Nanobody variants against ribosomal protein bS6

The target is the bacterial small ribosomal subunit protein bS6.

Target sequence: MDSKAYEILYIILPNFSEEQRGKISDVVQAAITEKGGSILEFQDLGLKDFAMELRKEKQGHYHLCRFMATNDQLTNLHERLAVTEDIFRFMIVTLDSVLTKSELAEKVK

Starting nanobody, numbered sequentially along the chain: QLQLVESGGGLVQAGGSMRLSCAASRNIAGFVMGWHRQAPGKQRELVAKIVGSTPSYADSVKGRFTISRDNTKNTVYLQMNSLKVEDTAVYYCAAFESTLGPDYWGQGTQVTVSS

Backbone model:
Amino acid sequence: MDSKAYEILYIILPNFSEEQRGKISDVVQAAITEKGGSILEFQDLGLKDFAMELRKEKQGHYHLCRFMATNDQLTNLHERLAVTEDIFRFMIVTLDSVLTKSELAEKVK
Amino acid sequence: QLQLVESGGGLVQAGGSMRLSCAASRNIAGFVMGWHRQAPGKQRELVAKIVGSTPSYADSVKGRFTISRDNTKNTVYLQMNSLKVEDTAVYYCAAFESTLGPDYWGQGTQVTVSS
Repeated sequence: MDSKAYEILYIILPNFSEEQRGKISDVVQAAITEKGGSILEFQDLGLKDFAMELRKEKQGHYHLCRFMATNDQLTNLHERLAVTEDIFRFMIVTLDSVLTKSELAEKVK
Repeated sequence: QLQLVESGGGLVQAGGSMRLSCAASRNIAGFVMGWHRQAPGKQRELVAKIVGSTPSYADSVKGRFTISRDNTKNTVYLQMNSLKVEDTAVYYCAAFESTLGPDYWGQGTQVTVSS
């Protein structure tokens, strides 16, 4: 019952095609919704330079997904992403601890 | 590990409607589900997919076809309206849960649209 708003930022290396990146993003969104989470927003942020070289890589395709989830649903997402080698790096942060789905949808308009 | 079985294909006149069903052997809630087709002499193409509850479609079928899923019945549907002769193909149900794991495919069901 204690659903919260989150944001995941994930990076896919440039050697993946647009089709492959789409498949990866579909899996991320399916993992969020598998146990009842809700997608609020998805953005393909494009190719970006890293501020510093990471594991000898200099660029990656950045993706942003905002969603609602309970702690259990977030744990499921982490578990599915932990075995995903196609994602170079991901980070999940909480968006404002008191936002509801309605309030967040209002802000993104 | 996931078995998919299509049904509902057959012969239909142009302008007609048909609904395909895809029964899965287990829970599909975490899967991306889709329909592909292969016309004679052509490569297999994606027709529709559904991610969670969000569908998307190939341009050639947009507005005429509707994909839906019923996770409680482990079933995916393709409602095909305003059928054209060029929609004639073998239609395949497909699924994936991971980019590293296998894609799963049904055996296909024939759809034939006559003029």

All structures and effects on binding described here are computed, not measured.

The first round makes the replacement L100V in the nanobody's CDR3, where Leu100 rests against the target's Glu85 and Asp86. The variant is a better predicted binder and becomes the incumbent, the design on which further replacements are made and against which they are judged. Val100 only grazes Asp86, so the contacts do not explain the gain.

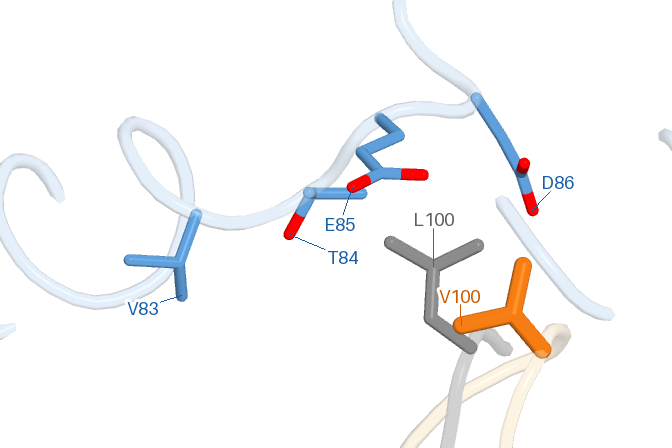
L100V, with the old side chain in gray, the new one in orange and target residues Val83 to Asp86 in blue. The close-ups each come from a single predicted structure, whose polar contacts are dashed; the text goes by what most predictions agree on, which may be fewer bonds.

Round two tries G52F in CDR2, at a glycine that just brushes the target's Thr33. This is predicted to be severely damaging. The variant cannot be placed on the target with confidence. There may be no room for a side chain beside the helix, or CDR2 may need a backbone conformation that glycine adopts most easily.

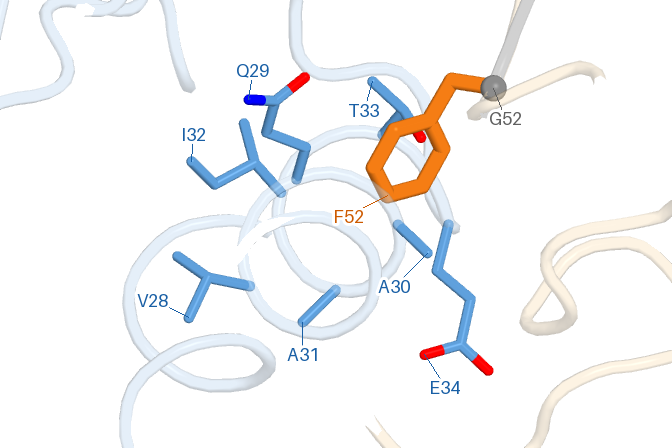
G52F laid onto the earlier design's pose, beside target residues Val28 to Glu34.

In round three, A29D changes a CDR1 alanine that lies against the target's Glu34. The result is a far poorer predicted binder, with no reliable model of the complex. Aspartate would bring both extra bulk and a negative charge up to the glutamate, and either could be responsible.

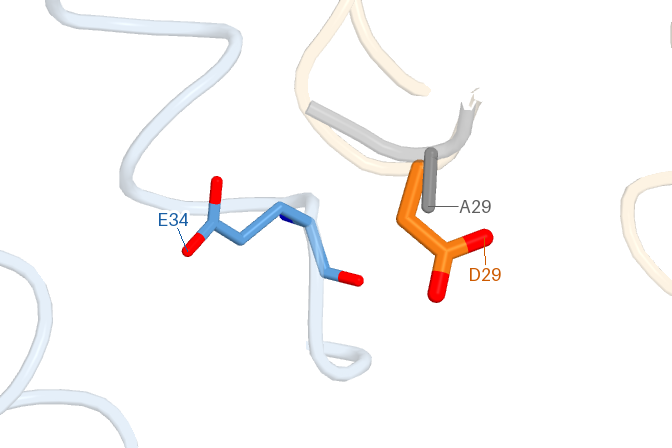
A29D next to the target's Glu34.

Round four returns to CDR2 with V51Y. Val51 sits on a stretch of target helix formed by Asp26, Gln29 and Ala30. Tyrosine here is predicted to be highly damaging, and no dependable binding mode emerges. A compact valine can lie close to a helix surface, whereas an aromatic ring probably needs more space than this site offers.

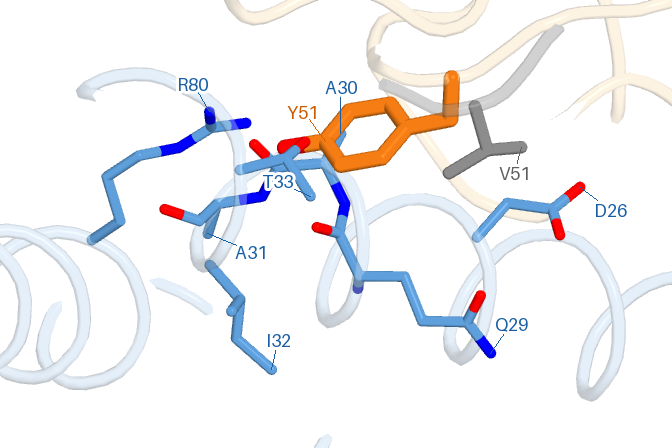
V51Y superimposed on the earlier design's pose, with target residues including Asp26, Gln29, Ala30 and Thr33.

Round five tests V32Y, at a CDR1 valine in contact with the target's Asp26. The variant is a much poorer predicted binder, and its position on the target is uncertain. In the incumbent, the binder's Lys49, Val51 and Phe96 also gather around Asp26, so a tyrosine would plausibly crowd the cluster.

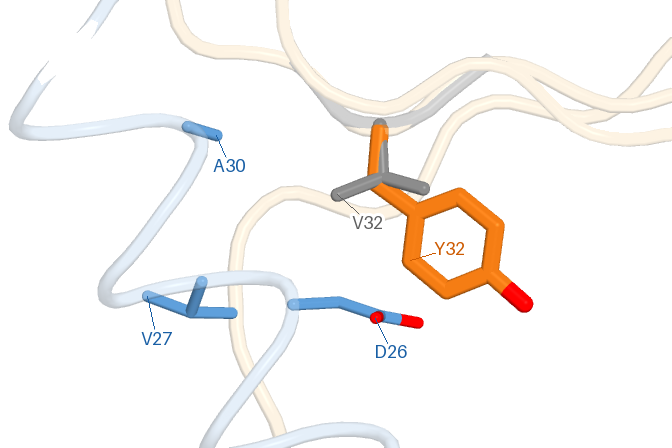
V32Y laid onto the earlier design's pose, near the target's Asp26, Val27 and Ala30.

Round six makes V100K, at the CDR3 valine that only skims the target's Asp86. The replacement is predicted to be advantageous, and the incumbent now carries it. Lys100 lies along Asp86 and forms a salt bridge with it. A long, flexible side chain ending in a positive charge seems a better match for this acidic loop than either leucine or valine.

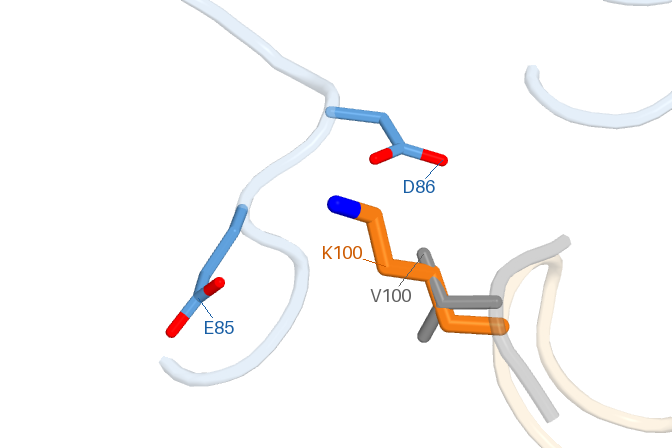
V100K beside the target's Glu85 and Asp86.

Round seven brings G52T to the CDR2 glycine at the edge of the target's Thr33. Threonine is predicted to be very damaging. It does settle against Thr33, but the binder's Val51 loses contact with the target's Ala30, and the salt bridges from binder Lys100 to target Asp86 and from binder Asp103 to target Lys23 disappear. Accommodating a side chain here appears to shift the nanobody enough to disturb even CDR3, which would also fit the phenylalanine result.

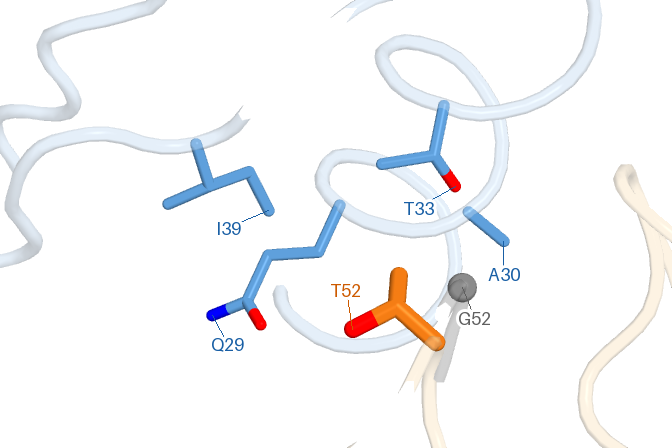
G52T with the target's Gln29, Ala30, Thr33 and Ile39.

In round eight the replacement is A29I, at the CDR1 alanine touching the target's Glu34. This gives a far poorer predicted binder. Ile29 still meets Glu34, but the neighbouring binder residue, Gly30, loses its backbone hydrogen bond to the target's Arg80. The larger side chain probably pushes CDR1 out of position.

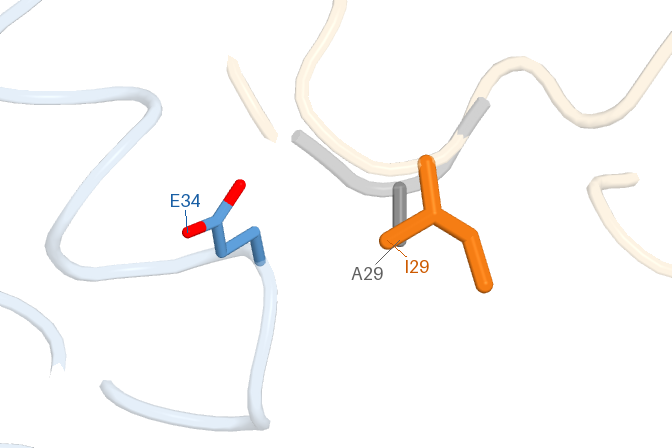
A29I beside the target's Glu34.

Round nine tries F31R in CDR1, where Phe31 makes only glancing contact with the target's Ala30. The change is predicted to be strongly damaging. Arg31 finds no stable partner on the target, and the binder's Phe96 comes away from the target's Asp26. Since Phe31 itself touches so little, its role may be to support the nanobody's loops, something a charged, flexible side chain would do less well.

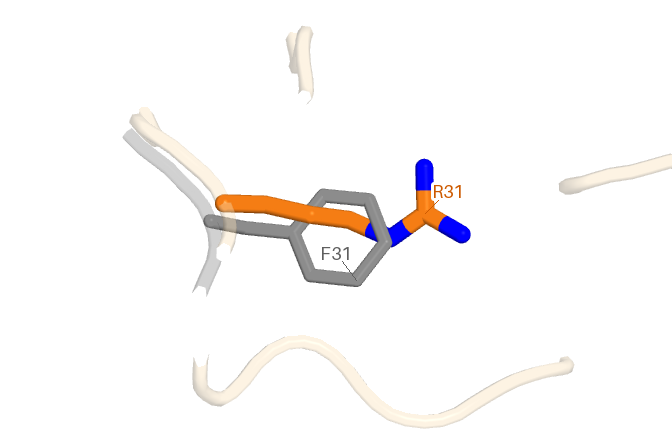
F31R, with no target residue close enough to be drawn.

Round ten makes G30N, at the CDR1 glycine whose backbone hydrogen-bonds to the target's Arg80. A much poorer predicted binder results. Asn30 leans on the target's Glu34, the bond to Arg80 is gone, and the binder's Ala29 no longer reaches Glu34. Having no side chain is likely what lets this piece of backbone approach the arginine.

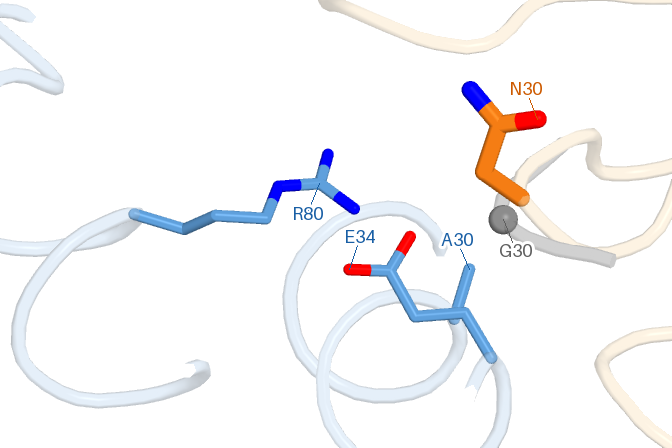
G30N among the target's Ala30, Glu34 and Arg80.

Round eleven, V51L, adds one carbon to the CDR2 valine seated on the target's Asp26, Gln29 and Ala30. It is predicted to be severely damaging. Leu51 keeps those partners, its backbone and that of the binder's Ser53 hydrogen-bond to the target's Thr33, and the binder's Thr99 reaches the target's Gln20. Against that, binder Ala29 leaves target Glu34, and binder Glu97 loses its backbone hydrogen bond to target Arg80. The longer side chain seems to reseat the nanobody, with new contacts that do not make up for the old.

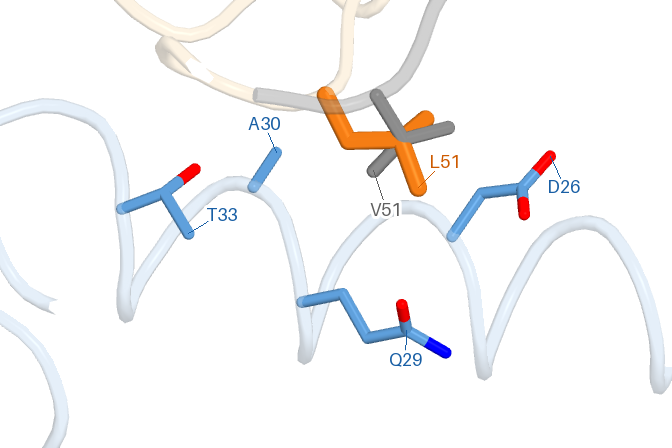
V51L with the target's Asp26, Gln29, Ala30 and Thr33.

Round twelve reverses a charge in CDR3 with E97R. Glu97 hydrogen-bonds through its backbone to the target's Arg80, and in the starting design it also lies near the target's Glu34. The variant is a better predicted binder and takes over as the incumbent. Arg97 keeps the backbone bond, rests against Arg80 and forms a salt bridge with Glu34. It does put two positive charges close together, but the bridge and the added packing apparently outweigh that cost.

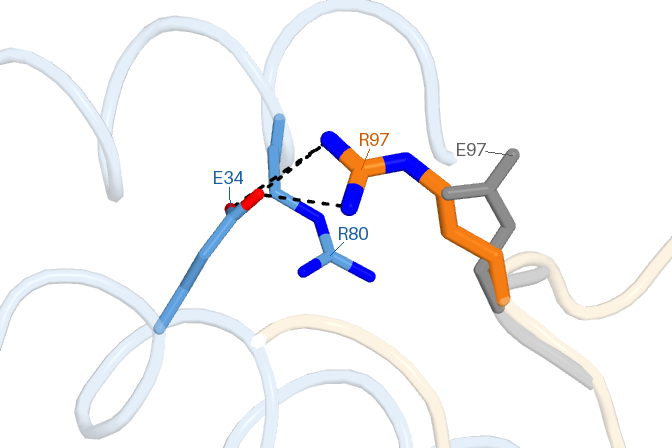
E97R with the target's Glu34 and Arg80.

Round thirteen tests R97Q, exchanging the arginine that engages the target's Glu34 and Arg80 for a neutral polar residue. This is predicted to be damaging. Gln97 retains only the backbone hydrogen bond to Arg80, which suggests that arginine contributes through its own side chain, beyond simply removing a negative charge.

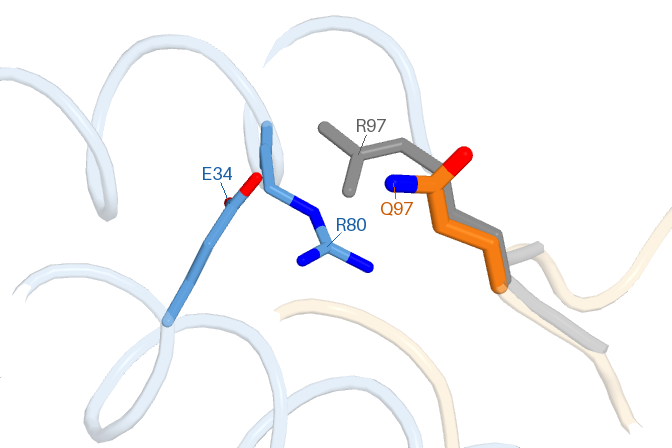
R97Q beside the target's Glu34 and Arg80.

Round fourteen applies G30N with Arg97 now in place, and with the Gly30 backbone still bonded to the target's Arg80. The variant is a far poorer predicted binder. As before, Asn30 trades that bond for contact with the target's Glu34. This time the binder's Ala29 keeps its contact, pointing to the loss of the glycine and its hydrogen bond as the likelier cause.

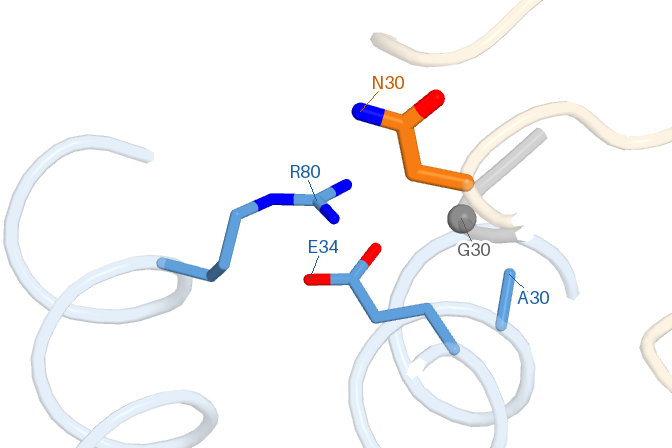
G30N in the Arg97 design, with the target's Ala30, Glu34 and Arg80.

In round fifteen, S98K alters a CDR3 serine that lightly brushes the target's Lys23 and Val27. Lysine is predicted to be tolerated, with essentially no change, and the incumbent keeps its serine. Lys98 is just as peripheral, although the binder's Thr99 picks up contact with the target's Thr84 and Asp86. The side chain at position 98 seems to take little part in the interface.

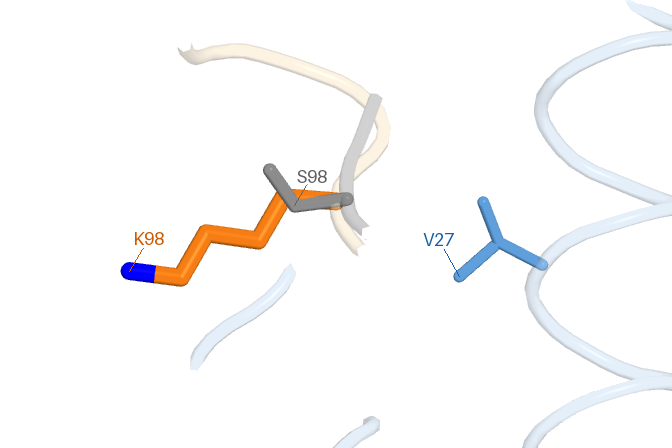
S98K near the target's Val27.

Round sixteen tries V51Y on the present incumbent, where the CDR2 valine still covers the target's Asp26, Gln29 and Ala30. The replacement is predicted to be highly damaging. Tyr51 touches Gln29 and Ala30 and hydrogen-bonds to Gln29, but gives up Asp26. Elsewhere, the backbone of binder Gly52 bonds to target Thr33, and binder Thr99 meets target Lys23. As with leucine, the added contacts probably reflect an interface rearranging around an oversized side chain.

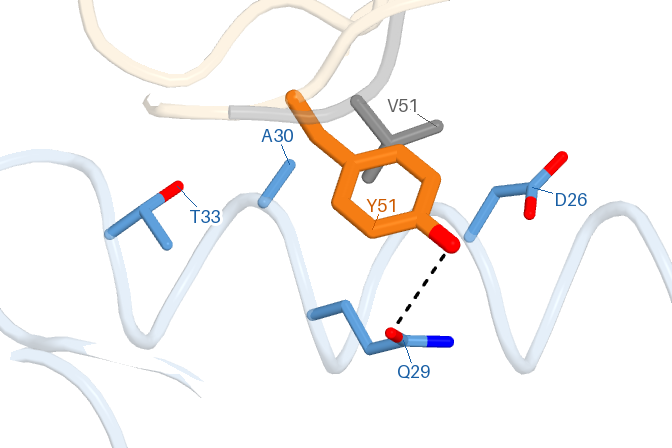
V51Y in the Arg97 design, with the target's Asp26, Gln29, Ala30 and Thr33.

Round seventeen makes R97L, putting a hydrophobic residue where arginine pairs with the target's Glu34 and lies against its Arg80. The outcome is a poorer predicted binder. Leu97 preserves both the packing and the backbone bond with Arg80, and the binder's Thr99 gains contact with the target's Lys23. The missing salt bridge to Glu34 is therefore the most likely explanation.

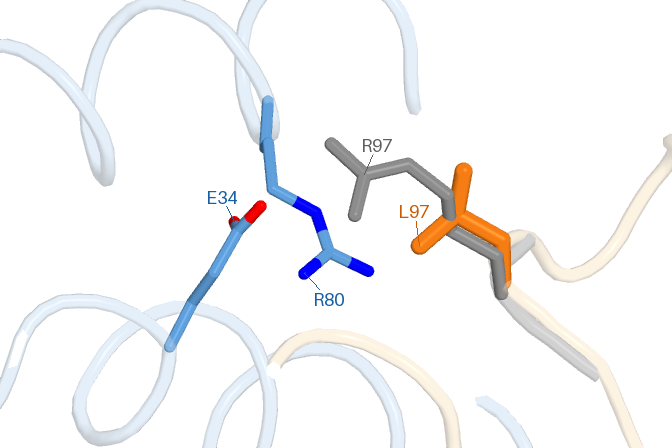
R97L with the target's Glu34 and Arg80.

In round eighteen, R97A shortens that same partner of the target's Glu34 and Arg80 to a methyl group. Alanine is predicted to be damaging. The backbone bond to Arg80 survives, as it does with every residue tried at position 97, while the side-chain contacts vanish. This again suggests that arginine's advantage lies in reaching Glu34 with a positive charge.

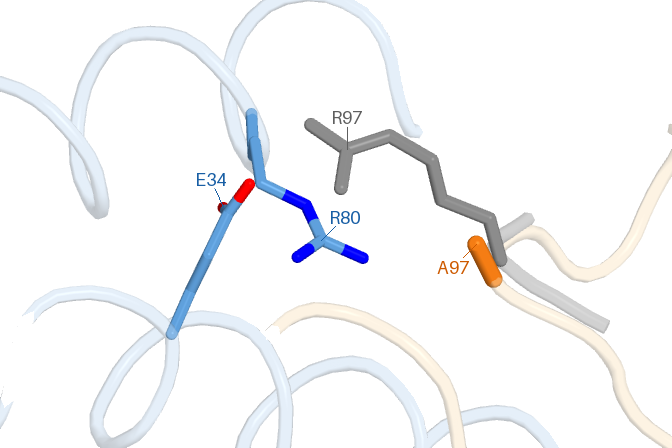
R97A near the target's Glu34 and Arg80.

Round nineteen tests A29T, at the CDR1 alanine resting on the target's Glu34. The variant is a poorer predicted binder. Thr29 keeps that contact and nothing else is visibly lost, so the contacts offer no explanation. Taken with aspartate and isoleucine, the result suggests that the position prefers a very small side chain.

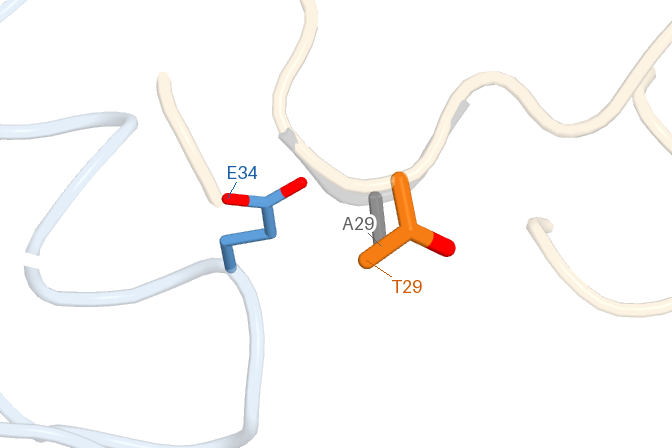
A29T beside the target's Glu34.

The best design of the series is the incumbent from round twelve, which differs from the start by E97R and L100K. It is a far better predicted binder than the starting nanobody, and its interface is modelled with confidence.

Final sequence: QLQLVESGGGLVQAGGSMRLSCAASRNIAGFVMGWHRQAPGKQRELVAKIVGSTPSYADSVKGRFTISRDNTKNTVYLQMNSLKVEDTAVYYCAAFRSTKGPDYWGQGTQVTVSS

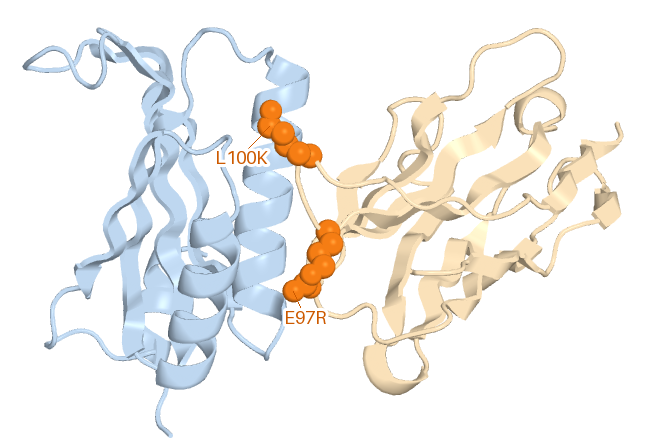
The whole final complex, with the target in pale blue, the binder in pale orange and the side chains introduced by E97R and L100K as orange spheres.

For this target, the predictions favor a binder that fits closely against the helix running from Lys23 to Glu34 and complements the charges on and around it. Positive side chains at binder positions 97 and 100 pair with the target's Glu34 and Asp86, respectively. They add to the salt bridges from binder Lys49 to target Asp26 and from binder Asp103 to target Lys23. The binder's aromatic Phe96 lies across the target's Lys23, Asp26 and Val27, while its Thr99 touches the target's Ile24 and Val27 and hydrogen-bonds to Asp86. Lys49, Phe96, Thr99 and Asp103 are never varied, so their importance is inferred from modelled contacts alone.

In CDR1 and CDR2, the predictions favor small residues facing the helix: alanine at 29, glycine at 30 and 52, and valine at 32 and 51. They also favor keeping Phe31, perhaps as internal support, and preserving the backbone hydrogen bonds from binder positions 30 and 97 to the target's Arg80. Position 98 accepts serine or lysine. What they disfavor is an acidic side chain near the target's Glu34, or added bulk at any of the small positions, even when the larger residue makes new contacts.